This site asks a binder to cover a nonpolar patch ringed by charged and polar groups. Valine, leucine and phenylalanine side chains lie among glutamates and an aspartate on a largely helical surface, and burying those carboxylates costs them their water. The target is a MADF domain-containing protein from Cucujiformia, possibly just one domain of it, and the binder is a 126-residue nanobody. No binder here has been made or tested; structures and outcomes alike are computed.

Target sequence: MEWNDEQVLVLIDLFRERRHLWDSSDPNYKLKNKRHDSLMEIAVSFGIERLEIERKWKNLTSHFWREKKKENETKTTGSGADEPYTSKWFAYQPMMFLGDKNEPRNTQDSGQRKQEVSL

Starting nanobody: QVQLVESGGGLVQAGGSLRLSCAASGNIYRILMWGWYRQTPGSQRELVATIVLRRDYDAGNTNYVDSVKGRFTISGDNAKNTVYLQMSSLKPEDTAVYYCNLIAKDSETGRTLAYWGQGTQVTVSS

Predicted structure:
Amino acid sequence: MEWNDEQVLVLIDLFRERRHLWDSSDPNYKLKNKRHDSLMEIAVSFGIERLEIERKWKNLTSHFWREKKKENETKTTGSGADEPYTSKWFAYQPMMFLGDKNEPRNTQDSGQRKQEVSL
Amino acid sequence: QVQLVESGGGLVQAGGSLRLSCAASGNIYRILMWGWYRQTPGSQRELVATIVLRRDYDAGNTNYVDSVKGRFTISGDNAKNTVYLQMSSLKPEDTAVYYCNLIAKDSETGRTLAYWGQGTQVTVSS
Repeated sequence: MEWNDEQVLVLIDLFRERRHLWDSSDPNYKLKNKRHDSLMEIAVSFGIERLEIERKWKNLTSHFWREKKKENETKTTGSGADEPYTSKWFAYQPMMFLGDKNEPRNTQDSGQRKQEVSL
Repeated sequence: QVQLVESGGGLVQAGGSLRLSCAASGNIYRILMWGWYRQTPGSQRELVATIVLRRDYDAGNTNYVDSVKGRFTISGDNAKNTVYLQMSSLKPEDTAVYYCNLIAKDSETGRTLAYWGQGTQVTVSS
């Protein structure tokens, strides 16, 4: 399948909704049957093979972590940098949930943040 | 809960045109992507065209399989929860069952789900 940017954004949404596919703290993360079924559901949505979905996701996540590493390196080396690295990759911000997975996120509209483990 | 109803298929001579429609009913929170797929007996469904809607029914980002580029046009009307496939310059190799596909957030669960229609036959005679 040839992927355009908008189809990639839809793919990212489908993965984001399925926390057990990317969050190692999820109770279902290691369950092979649940992972297989969810990847098949995504594959059916795009009308392609499950292995192609897996390959595409692996490539997207590898790219994301390379961009995140670049961003973190400018954050570490310079407090007065003229312009810190900001990824221009269209999927970087949509994939930011991978970088935030260790923070509890029960409510977004409330004023108070909880520092407890997420439910 | 969400049901897709396709229409507009039928028999047409080569070089002819058809317009497929697919309407969604039920509680849809947000439409992300429409698709048209086709299938011949003994084969997997083939992607034909997609449209990703950014905000509303205006312009979307479209994609087509190479074999239909310049002949088929996908369009959407989110106000009517409807997608269209305008097919022109039809060829015998376009003969298939055409399925509409919807990726949307379900209003009851909030989850992003895929929905499929029952299919409509398109037959192109030479």

Numbering runs sequentially along each chain and follows no antibody scheme. At the start, the binder's CDR2 meets target E6 and Q7, while its CDR3 reaches target V10, L14, E17, R18 and S45. Binder M33 and Y37 rest on target F46, and binder W116 on target V44. Every replacement is on the binder and is made in the working design, the best one so far.

## Variant 1: position 52

The first replacement modeled is V52R in CDR2, and it appears to impair binding. The valine packs against target E6. An arginine might be expected to pair with that glutamate, but no reliable pose emerges. One inference is that a compact side chain fits here better than a long, charged one.

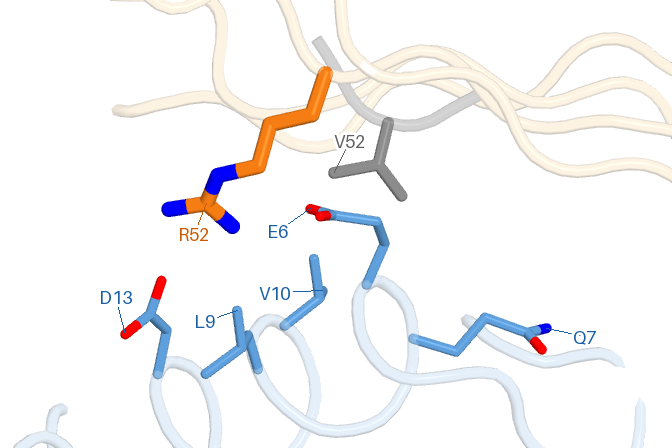
Binder V52R near target E6, Q7, L9, V10 and D13, with the old side chain gray, the new one orange and target residues blue. These views use one predicted model apiece and draw its polar contacts as dashes; the discussion ignores those that don't recur across predictions.

## Variant 2: position 54

With R54P in CDR2, predicted affinity about matches the working design. Proline gives up the arginine's salt bridge to target E6 and finds no lasting contact. Binder K105 and T112 gain polar contacts with target D13, while binder R111 and T112 disengage from target R18. The salt bridge looks dispensable, or these shifts offset its loss. The working design keeps R54.

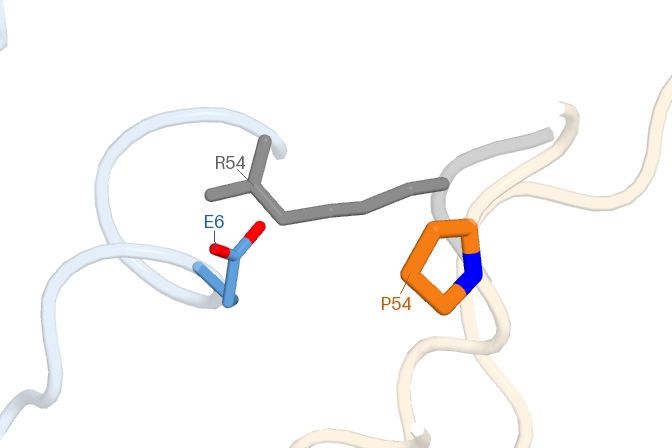
Binder R54P with target E6.

## Variant 3: positions 103, 111 and 112

I103L, R111Q and T112F are tried together in CDR3, and binding drops, per the model. In the working design, I103 packs on target V10 and S45, and R111 sits near the like charge of target R18. T112 lies against target L14 and makes a backbone hydrogen bond to R18. Glutamine should relieve the repulsion, but the other replacements reshape packing side chains. The variant's placement is uncertain, and the cause cannot be singled out.

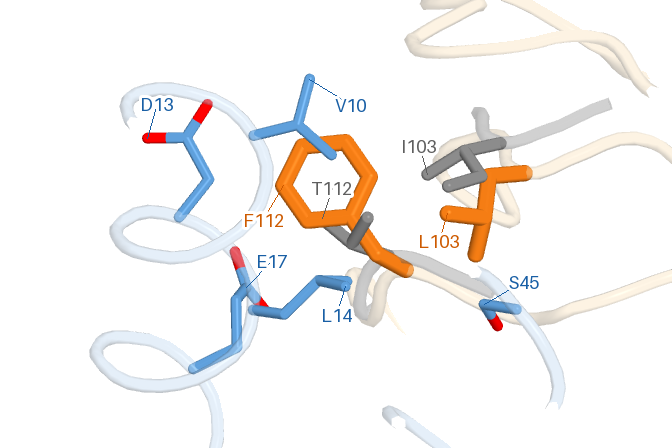
Binder T112F and I103L with target V10, D13, L14, E17 and S45.

## Variant 4: positions 32, 112 and 113

Modeled here are L32I in CDR1 and T112A and L113S in CDR3, which appear to weaken binding. Binder L32 only grazes target D13, as binder L113 does target E41. Alanine would offer target L14 less surface than threonine does, a plausible cost, though there is no dependable pose to confirm it.

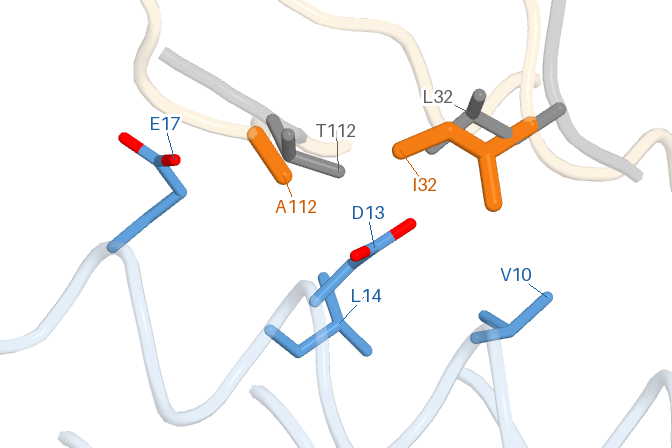
Binder T112A and L32I with target V10, D13, L14 and E17.

## Variant 5: positions 52, 112 and 113

For V52N, T112I and L113H, predicted affinity decreases. Asparagine puts a polar amide where valine packs on target E6, isoleucine enlarges the side chain against target L14, and histidine replaces the leucine near target E41. The model cannot place this variant with confidence, and any of these replacements could be responsible.

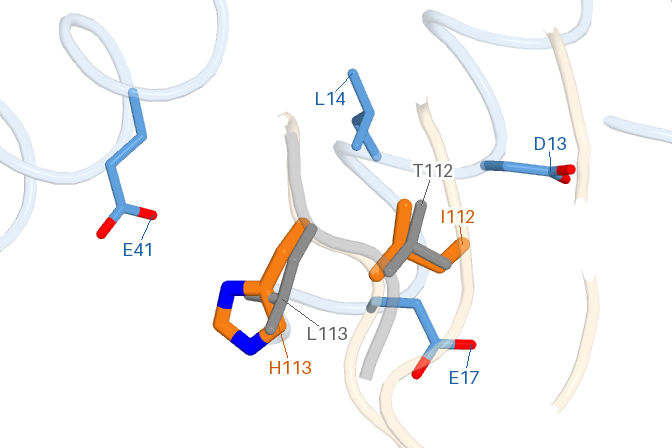
Binder T112I and L113H with target D13, L14, E17 and E41.

## Variant 6: positions 50 and 112

Trying T50D in CDR2 with T112V lowers modeled binding. Binder T50 hydrogen bonds to target Q7, and aspartate would bring a negative charge toward an already acidic helix. Valine keeps the shape of T112 but lacks its hydroxyl. No convincing pose is available to separate these effects. Every replacement of T112 so far has accompanied a predicted loss, though never alone, and the starting sequence remains the working design.

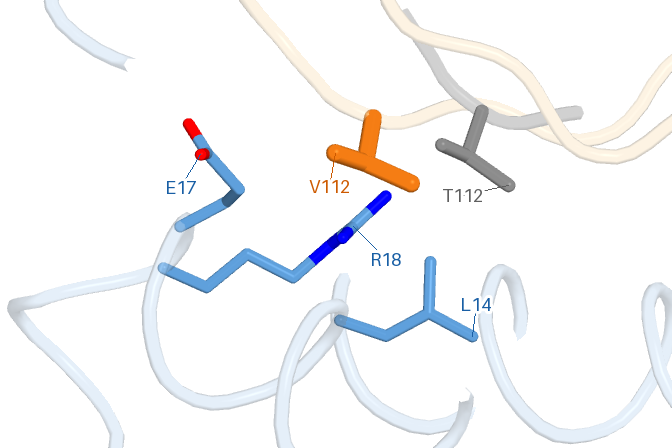
Binder T112V with target L14, E17 and R18.

## Variant 7: positions 32, 106 and 110

This model combines L32H with D106N and G110Y in CDR3, and binding appears to improve. Where leucine merely brushed target D13, histidine packs against both V10 and D13. Its ring offers a flat face and polar nitrogens, which plausibly suits the border between a nonpolar residue and a carboxylate.

Binder position 106 has no stable contact before or after, though asparagine removes a negative charge. Binder Y110 stays as marginal to target E17 as the glycine was. The contacts point toward H32 without isolating it, and all three replacements enter the working design.

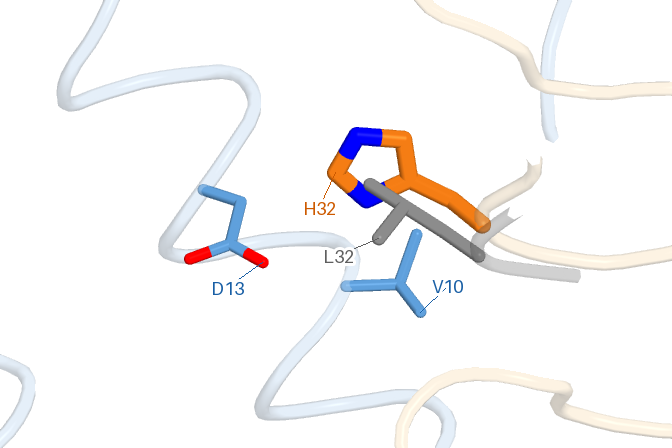
Binder L32H with target V10 and D13.

## Variant 8: positions 101, 110 and 111

With N101T, Y110P and R111E in CDR3, predicted affinity falls sharply. Binder N101 and Y110 touch target S45 and E17 only lightly. Binder R111 is still near target R18, but in the working design it also forms a salt bridge with target E41. Reversing its charge could trade one repulsion for another, and proline constrains the loop backbone. Both explanations are tentative, since the variant has no trustworthy pose.

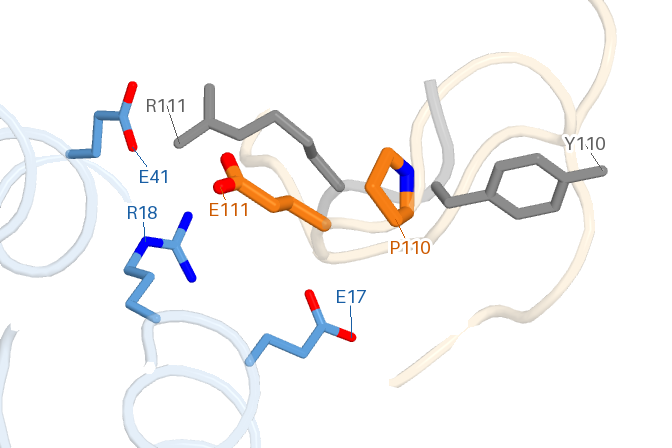
Binder R111E and Y110P with target E17, R18 and E41, the variant overlaid on the earlier design's pose.

## Variant 9: positions 50 and 56

T50V and D56G are tried in CDR2, and binding rises greatly, per the model. Valine exchanges the threonine's hydrogen bond to target Q7 for packing against the same residue. New packing also appears around it: binder L47 on target M1, V52 on Q7 and R54 on L9. A small nonpolar side chain may let this face settle more closely onto the target's first helix.

Position 56 has no persistent contact as either residue, although glycine removes a charge and frees the backbone. The replacements share the credit, and both are carried forward.

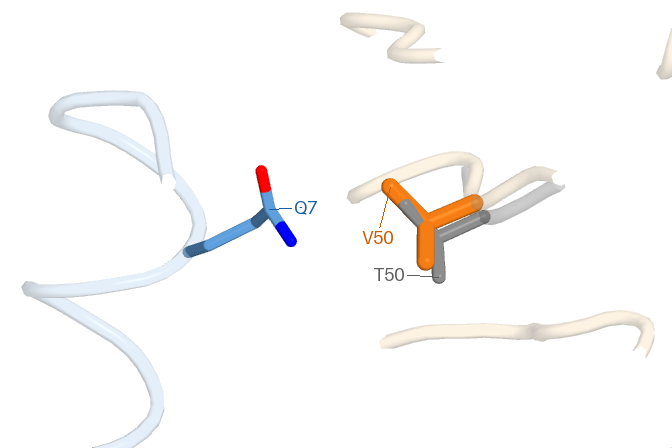
Binder T50V with target Q7.

## Variant 10: positions 50, 101 and 111

The model next takes V50H, N101T and R111K, which appear to impair binding severely. Histidine is bulkier and more polar than the valine on target Q7. Binder N101 now hydrogen bonds to the backbone of target S45, which a shorter threonine may not reach. Lysine keeps the charge of R111 but lacks the broad guanidinium group that pairs with target E41. The pose is too uncertain to say which matters.

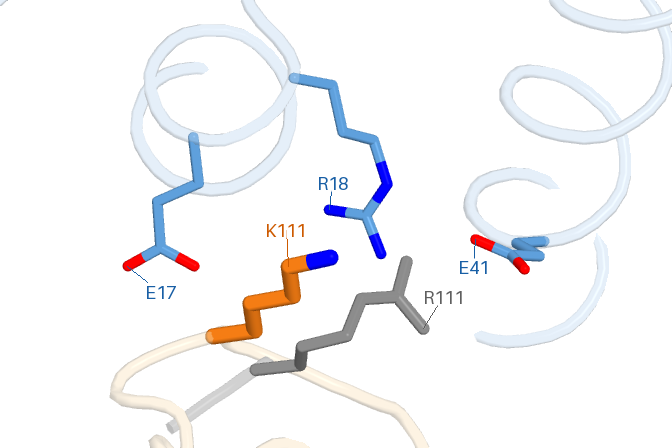
Binder R111K with target E17, R18 and E41.

## Variant 11: positions 52, 101 and 111

For V52A, N101Y and R111K, predicted affinity is far below the working design. Alanine still packs on target E6 but loses Q7. Tyrosine gives up the hydrogen bond to target S45 and hardly touches it. Lysine loses the salt bridge to target E41 and only skims E17.

Elsewhere, binder Y37 and R54 stop packing on target F46 and V10, and binder N61 loses its hydrogen bond to target N4. The loosening is widespread and cannot be assigned to one replacement.

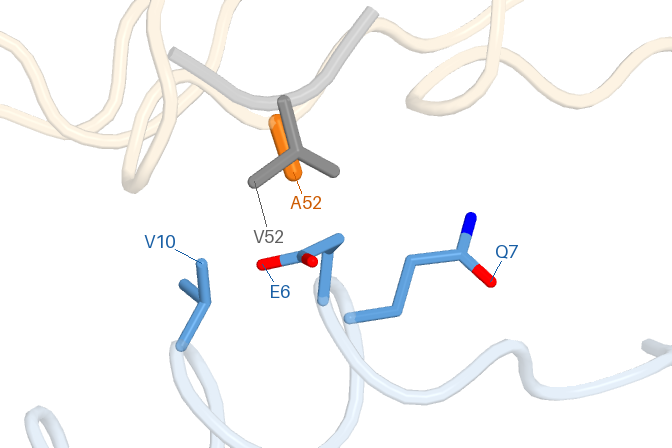
Binder V52A with target E6, Q7 and V10.

## Variant 12: position 114

A114G is tried alone in CDR3, and modeled binding rises. The alanine packs on target S45, whereas glycine hydrogen bonds to that serine through its backbone. Removing the methyl group probably lets the main chain approach or turn toward S45. Binder Y37 loses its packing on target F46 but keeps its hydrogen bond to that residue's backbone. G114 joins the working design.

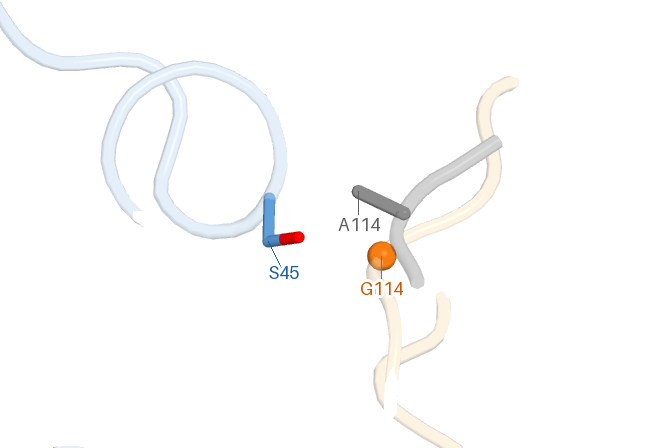
Binder A114G with target S45.

## Variant 13: position 56

G56T is modeled here, and it appears to leave binding about the same. Neither residue holds a contact with the target. Since a branched side chain is tolerated, glycine's flexibility seems unnecessary at this position. The working design retains G56.

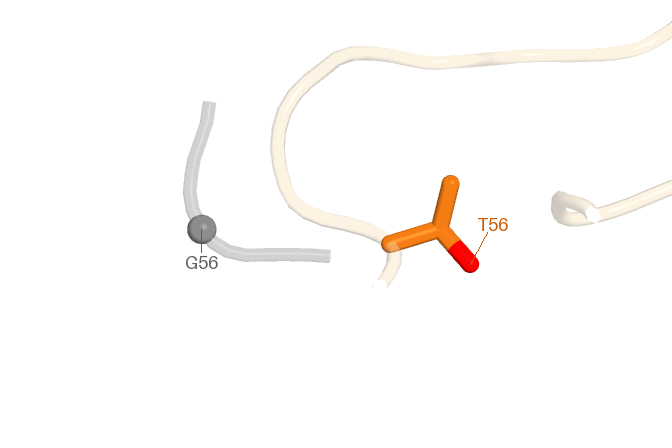
Binder G56T, with the G56 binder overlaid on the variant's pose and no target residue near enough to draw.

## Variant 14: position 103

With I103Y, predicted affinity decreases steeply. Isoleucine packs on target V10 and F46. Tyrosine keeps both, adds packing on target S45 and hydrogen bonds to its backbone, but the pose shifts. Binder H32 loses its packing on target D13, and binder M33 and Y37 lose their packing and hydrogen bond, respectively, at target F46. The larger ring seems to win local contacts by displacing its neighbors, so I103 stays.

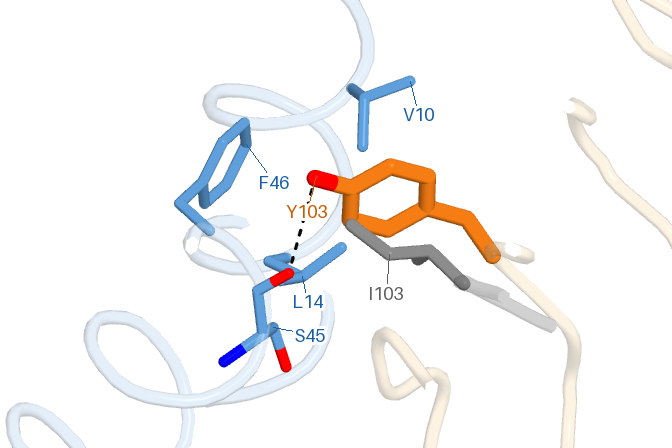
Binder I103Y with target V10, L14, S45 and F46.

## Variant 15: positions 54 and 56

Trying R54S with G56D leaves binding roughly steady, per the model. Serine abandons the arginine's packing on target L9 and V10 and its salt bridge, now with target D13. Binder H32 also stops packing on D13, and D56 finds no regular partner. The contacts do not explain why these losses cost so little, but the result agrees with R54P. The tolerated return of aspartate also hints that T50V drove the predicted gain in variant 9. The working design is unchanged.

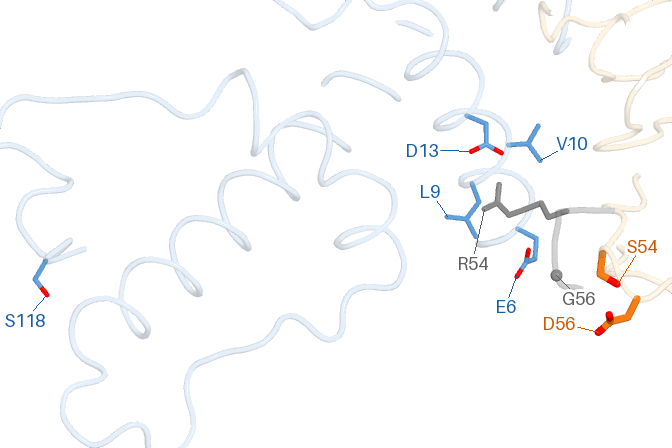
Binder R54S and G56D with target E6, L9, V10, D13 and S118.

## Variant 16: position 56

The replacement modeled is G56S, and binding appears essentially unaffected. Serine, like glycine, makes no sustained contact with the target, which fits the other results at this position. G56 is kept.

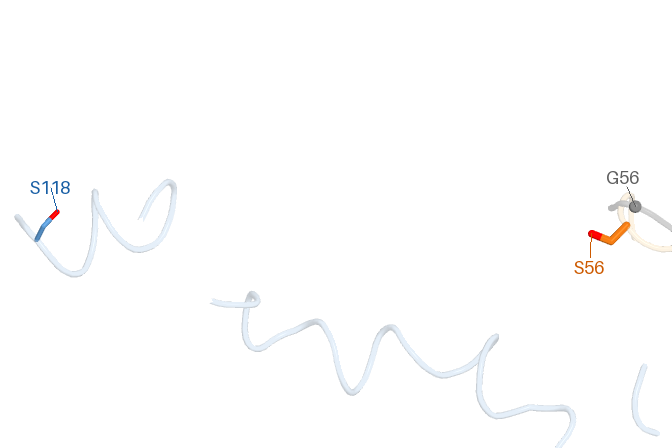
Binder G56S with target S118.

## What the target wants

The best design is variant 12, which carries L32H, T50V, D56G, D106N, G110Y and A114G. Its predicted binding is far better than that of the starting nanobody, and its interface is modeled with confidence.

Final nanobody: QVQLVESGGGLVQAGGSLRLSCAASGNIYRIHMWGWYRQTPGSQRELVAVIVLRRGYDAGNTNYVDSVKGRFTISGDNAKNTVYLQMSSLKPEDTAVYYCNLIAKNSETYRTLGYWGQGTQVTVSS

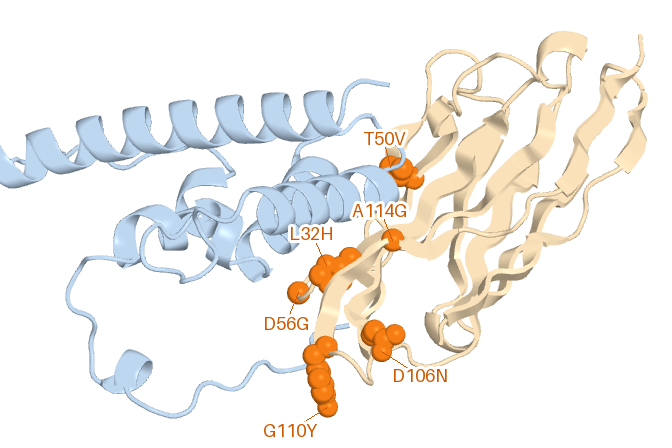
The whole final complex, with the target pale blue, the binder pale orange and side chains that differ from the start shown as orange spheres.

The predictions favor closely fitting nonpolar side chains at the center. Binder M33 and I103 cover target V10 and F46, while V50 and V52 lie against Q7, with V52 also on E6. At the edge of that patch, binder H32 packs on target V10 and hydrogen bonds to D13.

Around the center, the models favor polar groups that can reach the target's backbone: binder Y37 to target F46, N101 to S45, W116 to V44 and N63 to E2. Glycine at binder position 114 adds a main-chain bond to target S45. Binder T112, against target L14, E17 and R18, and binder R111, paired with target E41, are worth retaining. The evidence for them and for N101 comes only from combined replacements.

Binder positions 54 and 56 look permissive, despite the salt bridge at 54. The clearest things to avoid are tyrosine at 103 and arginine at 52, and aspartate and histidine at 50 are also suspect. On this target, the predictions favor preserving the fit of the whole surface over adding a contact at one position.